# Side-chain replacements in a minibinder against a Cephaloticoccus response regulator

A binder at this site had to cover aromatic and aliphatic groups spread over several helices and loops, while accommodating the polar side chains and backbone among them. The target was a response regulator transcription factor from Cephaloticoccus sp., possibly a single domain of it, and the binder was a minibinder of 85 residues with three helices. All structures and binding outcomes were computed, and none was checked by experiment.

Target sequence: MLSFGSESKSVAAPATLAPTMSWRDFSASAAINAPLLEKLSPAEQAVALQLAQGLSNAEIARVLGKSKFTVKSQVSSILIKLGVASRTKLIVLLR

Starting binder: SDEKKMEVVRAMLGEVSRMVEEGRKAGKLDASLYYGARRIIKRNLGENARYFTPAEARLVKAFIILELIRKAAPARKILDAEAAQ

Backbone model:
Amino acid sequence: MLSFGSESKSVAAPATLAPTMSWRDFSASAAINAPLLEKLSPAEQAVALQLAQGLSNAEIARVLGKSKFTVKSQVSSILIKLGVASRTKLIVLLR
Amino acid sequence: SDEKKMEVVRAMLGEVSRMVEEGRKAGKLDASLYYGARRIIKRNLGENARYFTPAEARLVKAFIILELIRKAAPARKILDAEAAQ
Repeated sequence: MLSFGSESKSVAAPATLAPTMSWRDFSASAAINAPLLEKLSPAEQAVALQLAQGLSNAEIARVLGKSKFTVKSQVSSILIKLGVASRTKLIVLLR
Repeated sequence: SDEKKMEVVRAMLGEVSRMVEEGRKAGKLDASLYYGARRIIKRNLGENARYFTPAEARLVKAFIILELIRKAAPARKILDAEAAQ
């Protein structure tokens, strides 16, 4: 069971947009990662959202209402498209 | 105007952040978060289409989806629970 004694962690990471960030700085930064997401289908992006949370294929299948075989195929496709060898590296890439 | 573009981006991020927090409180970090974020993006970029080129709109969309992923993934919490031995 996850502990929520202090819910400061995930919300505390809005650092991606500083209050003074210009459009120029924003767009330059965003352009680095935009091609990554454009390689993924909407279904794959939904699976990637669950992968980044550290869920297993079985857990993803249950949460998304898909078969484990479909999820395994989609996870494999995501890894190939993003050029990463493992789920751990995928999680690091997305964060 | 570049200032307007950033106002739109910040507004979308705020909406997405609230949606994620509500999902987290409800224990529901499922596909509805993704499709909800897509709807937020479509509405905001549609209402402000004159301020963005198509390339800029795609860039903003990608950013918001990445932020959804980051916000829905507790930075250390799931990893810490996994390592809790």

Each candidate carried one replacement and was compared with the working design, the best found up to that point.

## 1. Tyrosine in place of Phe63

Phe63, in binder helix 3, lay against target Leu17, Phe26 and Ala30. Tyrosine at this position was predicted to favor binding, and the candidate became the working design.

The new ring kept Phe26 and Ala30 but lost Leu17. It probably preserved the main aromatic packing, although the contacts did not show why the added hydroxyl helped.

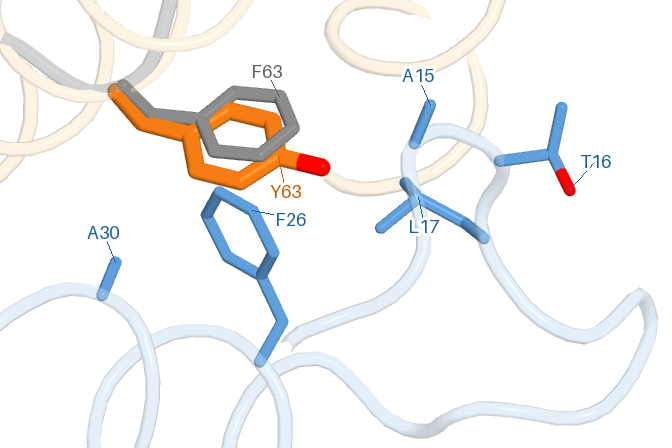
Tyrosine in place of binder Phe63 near target Leu17, Phe26 and Ala30, with the old side chain gray, the new one orange and target residues blue. These views use one predicted model apiece and draw its polar contacts as dashes; a bond that most other predictions lack is treated as absent in the text.

## 2. Proline in place of Arg38

Arg38, in binder helix 2, only grazed target Pro42. Proline rendered the binder far less potent in the prediction and was not kept.

The complex could not be modelled with confidence, leaving the new contacts unknown. Proline lacks the backbone NH that a helix needs for hydrogen bonding, so it may have distorted helix 2.

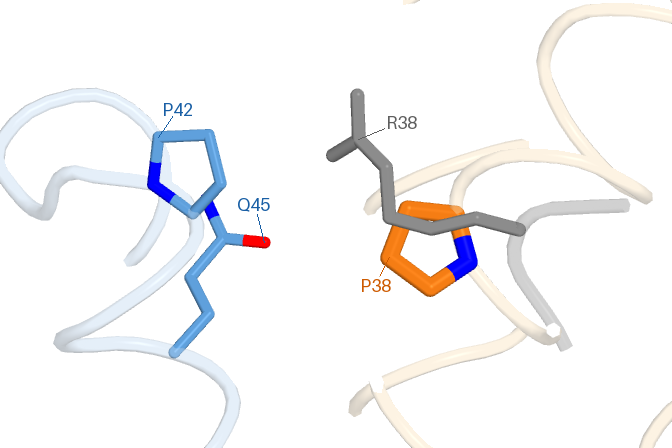
Proline in place of binder Arg38, with target Pro42 and Gln45.

## 3. Tryptophan in place of Tyr34

Tyr34, also in binder helix 2, rested on target Pro42, Gln45 and Ala46 and formed a hydrogen bond with Gln45. In the tryptophan variant, the modelled hold on the target was weaker, so tyrosine stayed.

The indole met Gln45, Ala46 and Leu49, giving up Pro42 and the hydrogen bond. The larger ring apparently could not compensate for tyrosine's combination of shape and a well-placed polar group.

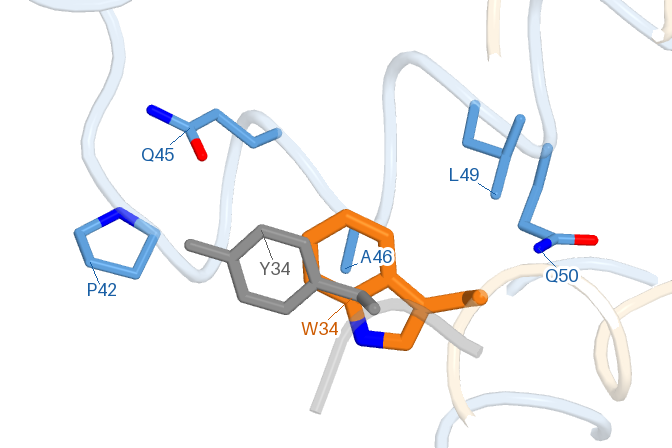
Tryptophan in place of binder Tyr34, with target Pro42, Gln45, Ala46 and Leu49.

## 4. Lysine in place of Arg76

Arg76, late in binder helix 3, made marginal contact with target Arg95. The predicted outcome of lysine was no real change in binding, and arginine was retained.

Lysine had no persistent partner on the target. One flexible cation could plausibly substitute for another where so little contact was at stake.

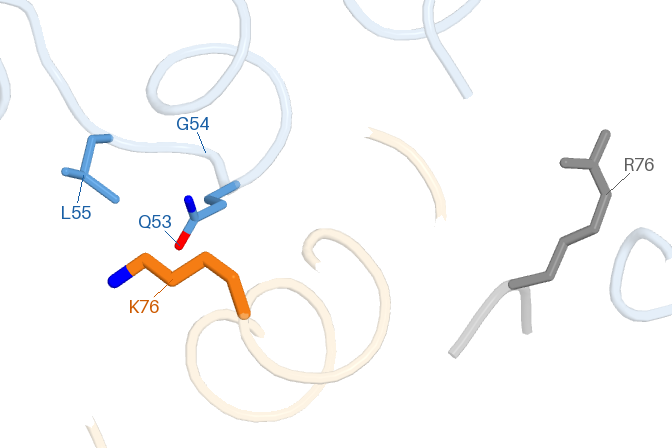
Lysine in place of binder Arg76 near target Gln53, Gly54 and Leu55, with the old binder superimposed on the new pose.

## 5. Aspartate in place of Arg38

This candidate altered binder Arg38 again, at its light contact with target Pro42. If aspartate was introduced, binding was expected to weaken greatly, so it was set aside.

Asp38 made no lasting target contact, and binder Tyr34 lost its packing against Pro42. Aspartate, like proline, both removes the positive charge and suits helices poorly. Either effect might explain why a residue with so little direct contact was so sensitive.

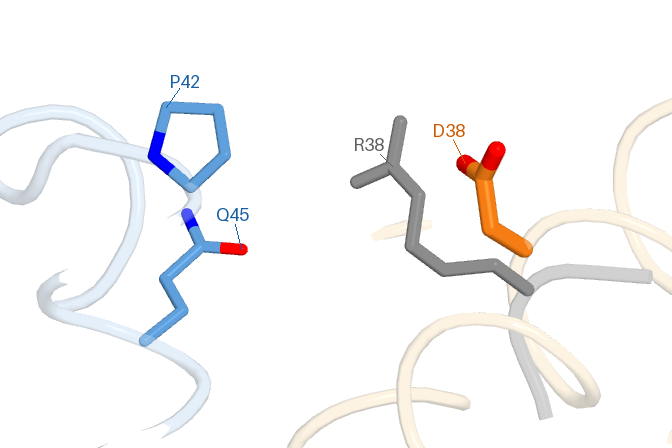
Aspartate in place of binder Arg38, with target Pro42 and Gln45.

## 6. Asparagine in place of Leu29

Leu29, in the binder loop preceding helix 2, formed a hydrogen bond through its backbone to target Gln53. Asparagine yielded a binder predicted to grip less firmly than the working design, and it was dropped.

Asn29 did not engage the target consistently. Binder Asp30 instead bonded to Gln53 and touched Leu49, while binder Val60 gained contact with target Phe26. Because the lost bond came from the backbone, the leucine side chain may have served to hold the loop in position.

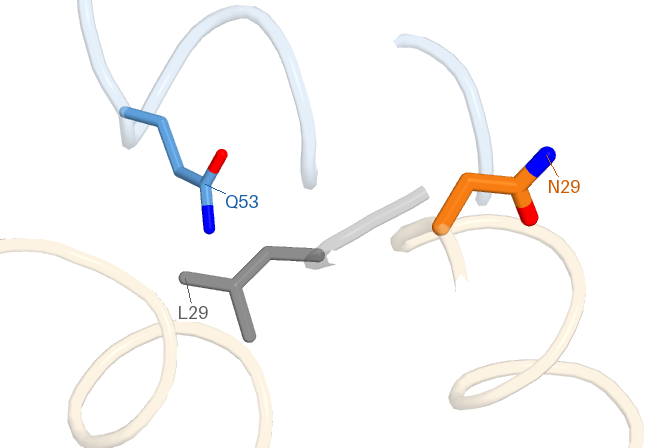
Asparagine in place of binder Leu29, with target Gln53.

## 7. Lysine in place of Glu67

Glu67, in binder helix 3, lay against Ala15 in a target loop. Lysine here was computed to disfavor binding and was not adopted.

Lys67 formed a hydrogen bond to the Ala15 backbone, and binder Val60 gained contact with target Phe26. These gains did not explain the result. The charge reversal may have been unfavorable in a helix already rich in arginine and lysine.

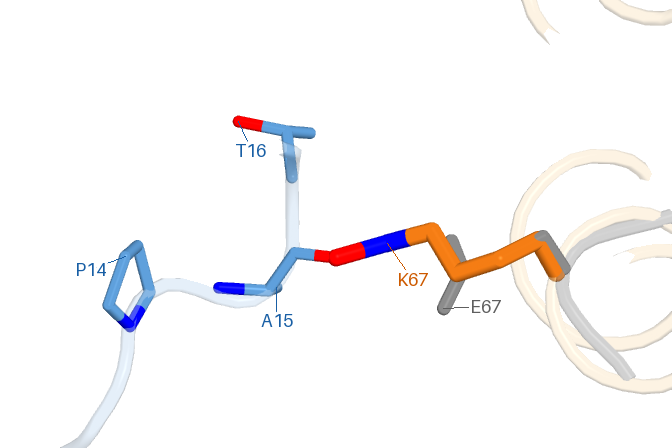
Lysine in place of binder Glu67, with target Pro14, Ala15 and Thr16.

## 8. Arginine in place of Leu13

Leu13, in binder helix 1, contacted target Leu17. Arginine rendered the binder neither more nor less potent in the prediction, and leucine remained.

Arg13 kept Leu17, reached Thr16 and formed a hydrogen bond to the backbone of Ala15. Its aliphatic stem probably stood in for leucine, while the new bond may only have repaid the cost of removing water from a charged group.

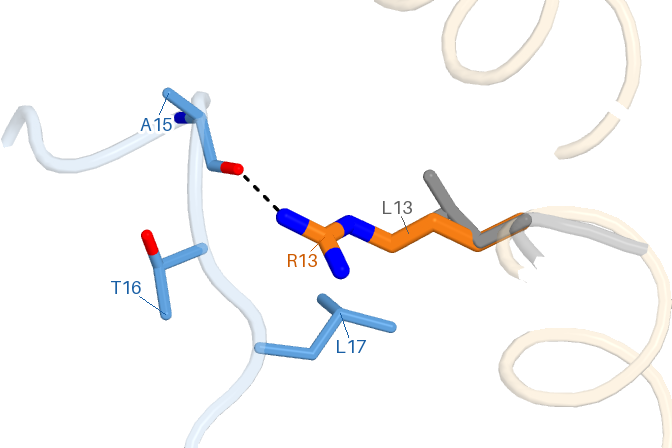
Arginine in place of binder Leu13, with target Ala15, Thr16 and Leu17.

## 9. Tryptophan in place of Arg76

Binder Arg76, which brushed target Arg95, was next exchanged for an aromatic residue. The predicted hold of this variant was weaker, and the working design was unchanged.

Trp76 found no stable target contact, although binder Val60 and Leu66 gained contacts with target Phe26 and Leu94, respectively. Since lysine had been tolerated, the position seemed to prefer a flexible, charged side chain to a large ring with nothing to cover.

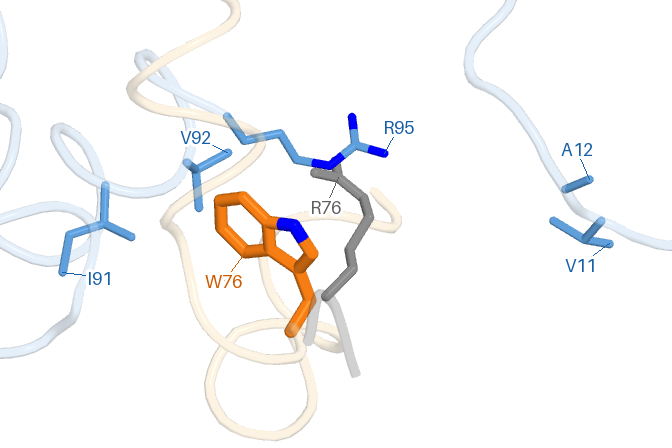
Tryptophan in place of binder Arg76, with target Ile91, Val92 and Arg95.

## 10. Alanine in place of Ile69

Ile69, in binder helix 3, was seated against target Leu49 and Leu94. The computed outcome of alanine was a large loss of binding, so isoleucine was kept.

Ala69 only skimmed Leu49, Ala52 and Gln53. Binder Tyr34 lost target Pro42 and binder Leu66 lost target Leu37, although binder Val60 gained Phe26. A methyl group probably left the hydrophobic space underfilled and loosened the surrounding interface.

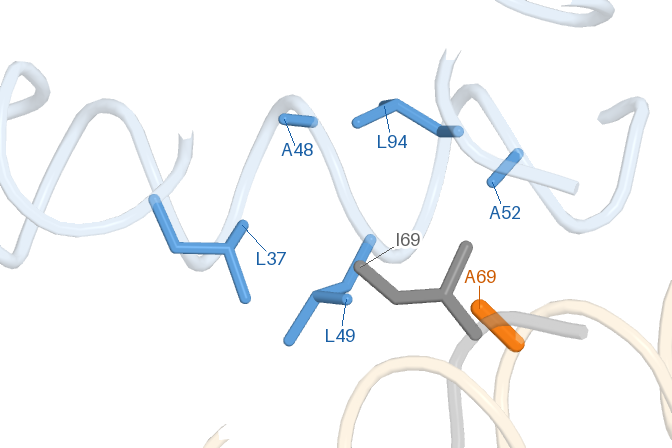
Alanine in place of binder Ile69, with target Leu37, Leu49, Ala52 and Leu94.

## 11. Tyrosine in place of Arg70

Arg70, in binder helix 3, lay against Arg95, the target's last residue. If tyrosine was introduced, binding was predicted to weaken sharply, and the replacement was discarded.

Tyr70 touched Pro14, Leu94 and Arg95, while binder Val60 and Ala62 gained target Phe26 and Leu37, respectively. The broader contact did not account for the loss. A rigid ring may have fitted poorly between the target's loop and its chain end.

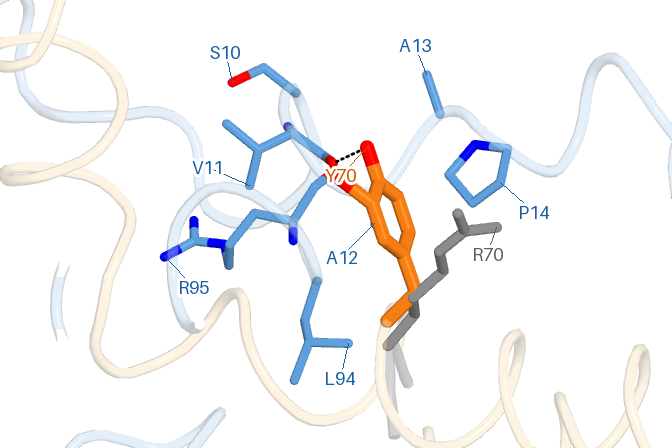
Tyrosine in place of binder Arg70, with target Pro14, Leu94 and Arg95.

## 12. Threonine in place of Ile69

This candidate put a smaller branched residue at binder Ile69, which packed against target Leu49 and Leu94. It yielded a binder expected to grip far less firmly than the working design and was not carried forward.

Thr69 made only glancing contact with Leu49 and Ala52, and binder Leu68 lost Leu49. Binder Arg70 gained a hydrogen bond to the backbone of target Arg95. Together with alanine, threonine suggested that the position needed nonpolar bulk and that branching alone was insufficient.

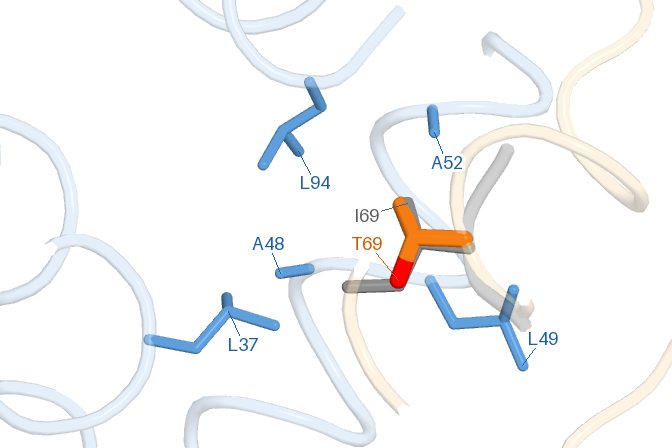
Threonine in place of binder Ile69, with target Leu37, Leu49, Ala52 and Leu94.

## 13. Glutamine in place of Arg70

Binder Arg70, beside target Arg95, was next exchanged for an uncharged polar residue. Glutamine had a neutral influence on predicted binding, and arginine stayed.

Gln70 preserved the contact with Arg95. Positive charge therefore appeared dispensable, and the contrast with tyrosine pointed to a preference for a slender, flexible polar side chain.

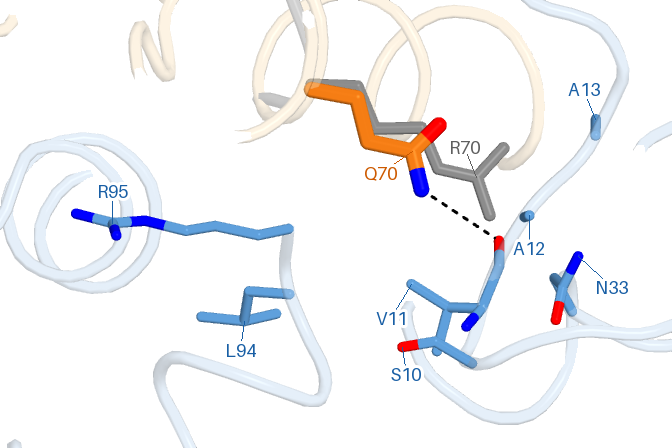
Glutamine in place of binder Arg70, with target Asn33, Leu94 and Arg95.

## 14. Serine in place of Ala62

Ala62, in binder helix 3, sat against target Ala34. Serine rendered the binder more potent in the prediction and joined Tyr63 in the working design.

Ser62 kept the same contact and formed no evident hydrogen bond with the target. It was presumably small enough to preserve the close approach of the helices, but the contacts left the gain unexplained.

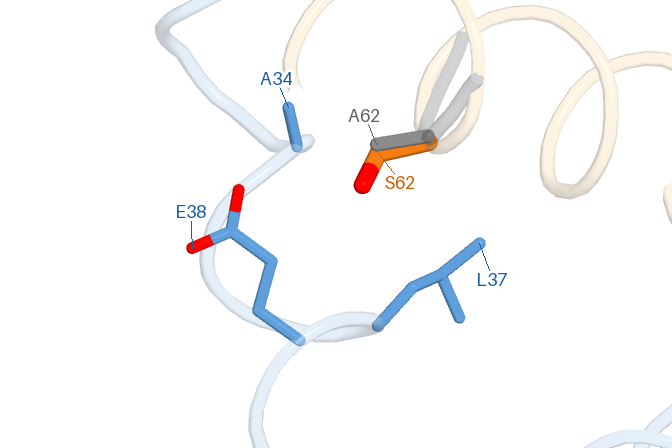
Serine in place of binder Ala62, with target Ala34, Leu37 and Glu38.

## 15. Proline in place of Ala31

Ala31, at the start of binder helix 2, lightly touched target Gln50 and Leu64. In the proline variant, the modelled hold was essentially unchanged, so alanine was retained.

Pro31 packed against Gln50, Val63 and Leu64. Binder Leu66 gained target Leu94, Arg70 bonded to that residue's backbone, and Ala72 gained target Gln53. Binder Leu29, however, lost a backbone hydrogen bond to target Gln50. These changes may have cancelled, and proline is generally accommodated in the first turn of a helix.

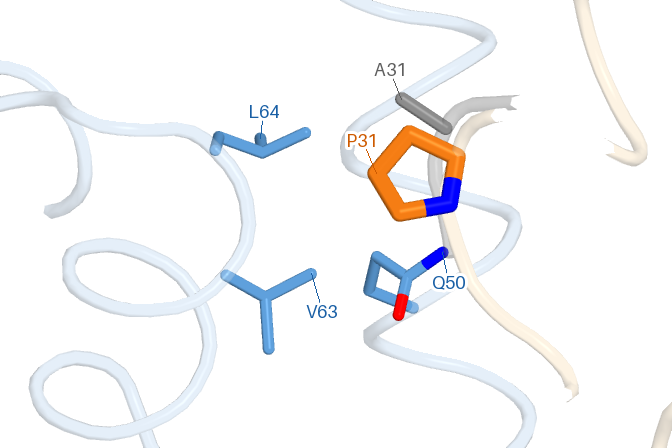
Proline in place of binder Ala31, with target Gln50, Val63 and Leu64.

## 16. Alanine in place of Pro74

Pro74 lay within binder helix 3 and had no regular contact with the target. The predicted outcome of alanine was a large gain in binding, and this candidate became the working design.

Ala74 likewise stayed clear of the target, but binder Arg76 gained a hydrogen bond to target Gln53. Removing proline probably made the helix more regular and positioned its neighbors better.

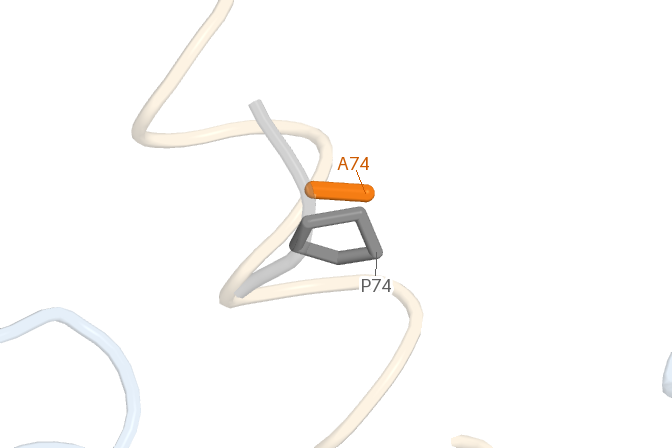
Alanine in place of binder Pro74, with no target residue near enough to be drawn.

## 17. Methionine in place of Asp2

Asp2, at the beginning of binder helix 1, contacted target Trp23. If methionine was introduced, binding was expected to stay about the same, and aspartate was kept.

Met2 also lay against Trp23. A more hydrophobic residue may have added little because binder Lys5, Met6, Phe52, Glu56 and Val60 already surrounded that ring.

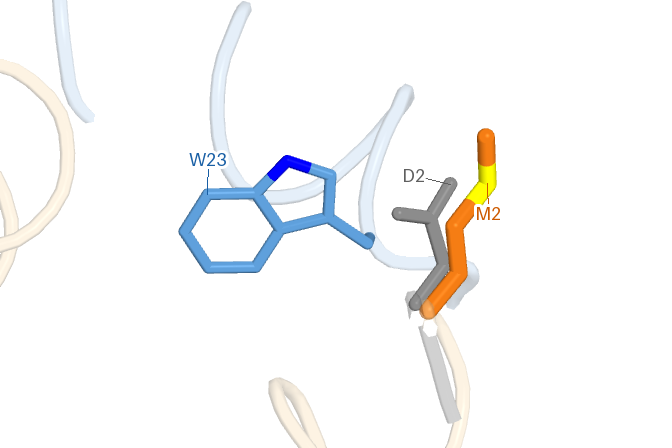
Methionine in place of binder Asp2, with target Trp23.

## The resulting design

The best design combined Ser62, Tyr63 and Ala74, all in helix 3. It was predicted to bind far better than the starting design, with a confidently modelled interface. In this model, binder Tyr63 also formed a hydrogen bond to the backbone of target Pro14, a possible role for its hydroxyl.

Final binder: SDEKKMEVVRAMLGEVSRMVEEGRKAGKLDASLYYGARRIIKRNLGENARYFTPAEARLVKSYIILELIRKAAAARKILDAEAAQ

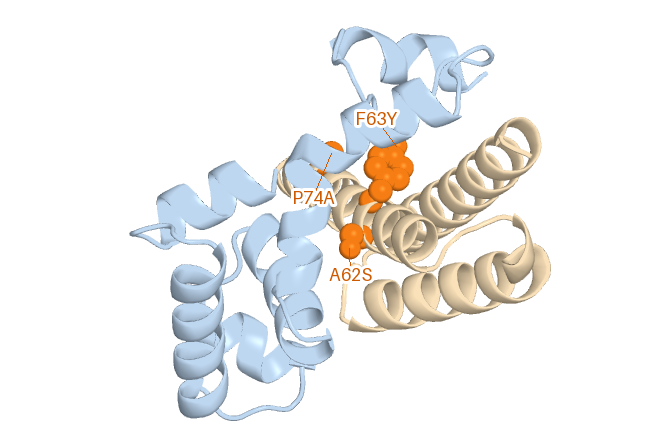
The whole final complex, with the target pale blue, the binder pale orange and side chains that differ from the start shown as orange spheres.

## What the predictions favored at this site

The models favored a binder that covered two hydrophobic regions. Around target Trp23 and Phe26, binder Met6, Val9, Phe52, Val60 and Tyr63 supplied nonpolar surface. At target Leu37 and Leu49, binder Ile65, Leu66, Leu68 and Ile69 did so. Within these sets, the replacements supported tyrosine at 63 and a bulky aliphatic residue at 69, while the other positions went untested.

At the polar margins, the predictions favored binder Tyr34 against target Gln45, Leu29 in the loop beside target Gln53, serine at 62, glutamate over lysine at 67, and arginine at 38. Flexible polar residues suited positions 70 and 76, and positions 2, 13 and 31 tolerated the alternatives tried. The features to avoid were a small or polar residue at 69, tryptophan at 34 or 76, tyrosine at 70, aspartate at 38, and proline inside a helix at 38 or 74. Additional contacts alone were an unreliable guide to predicted binding, whereas residues that scarcely met the target could matter greatly, probably by shaping the helices that did.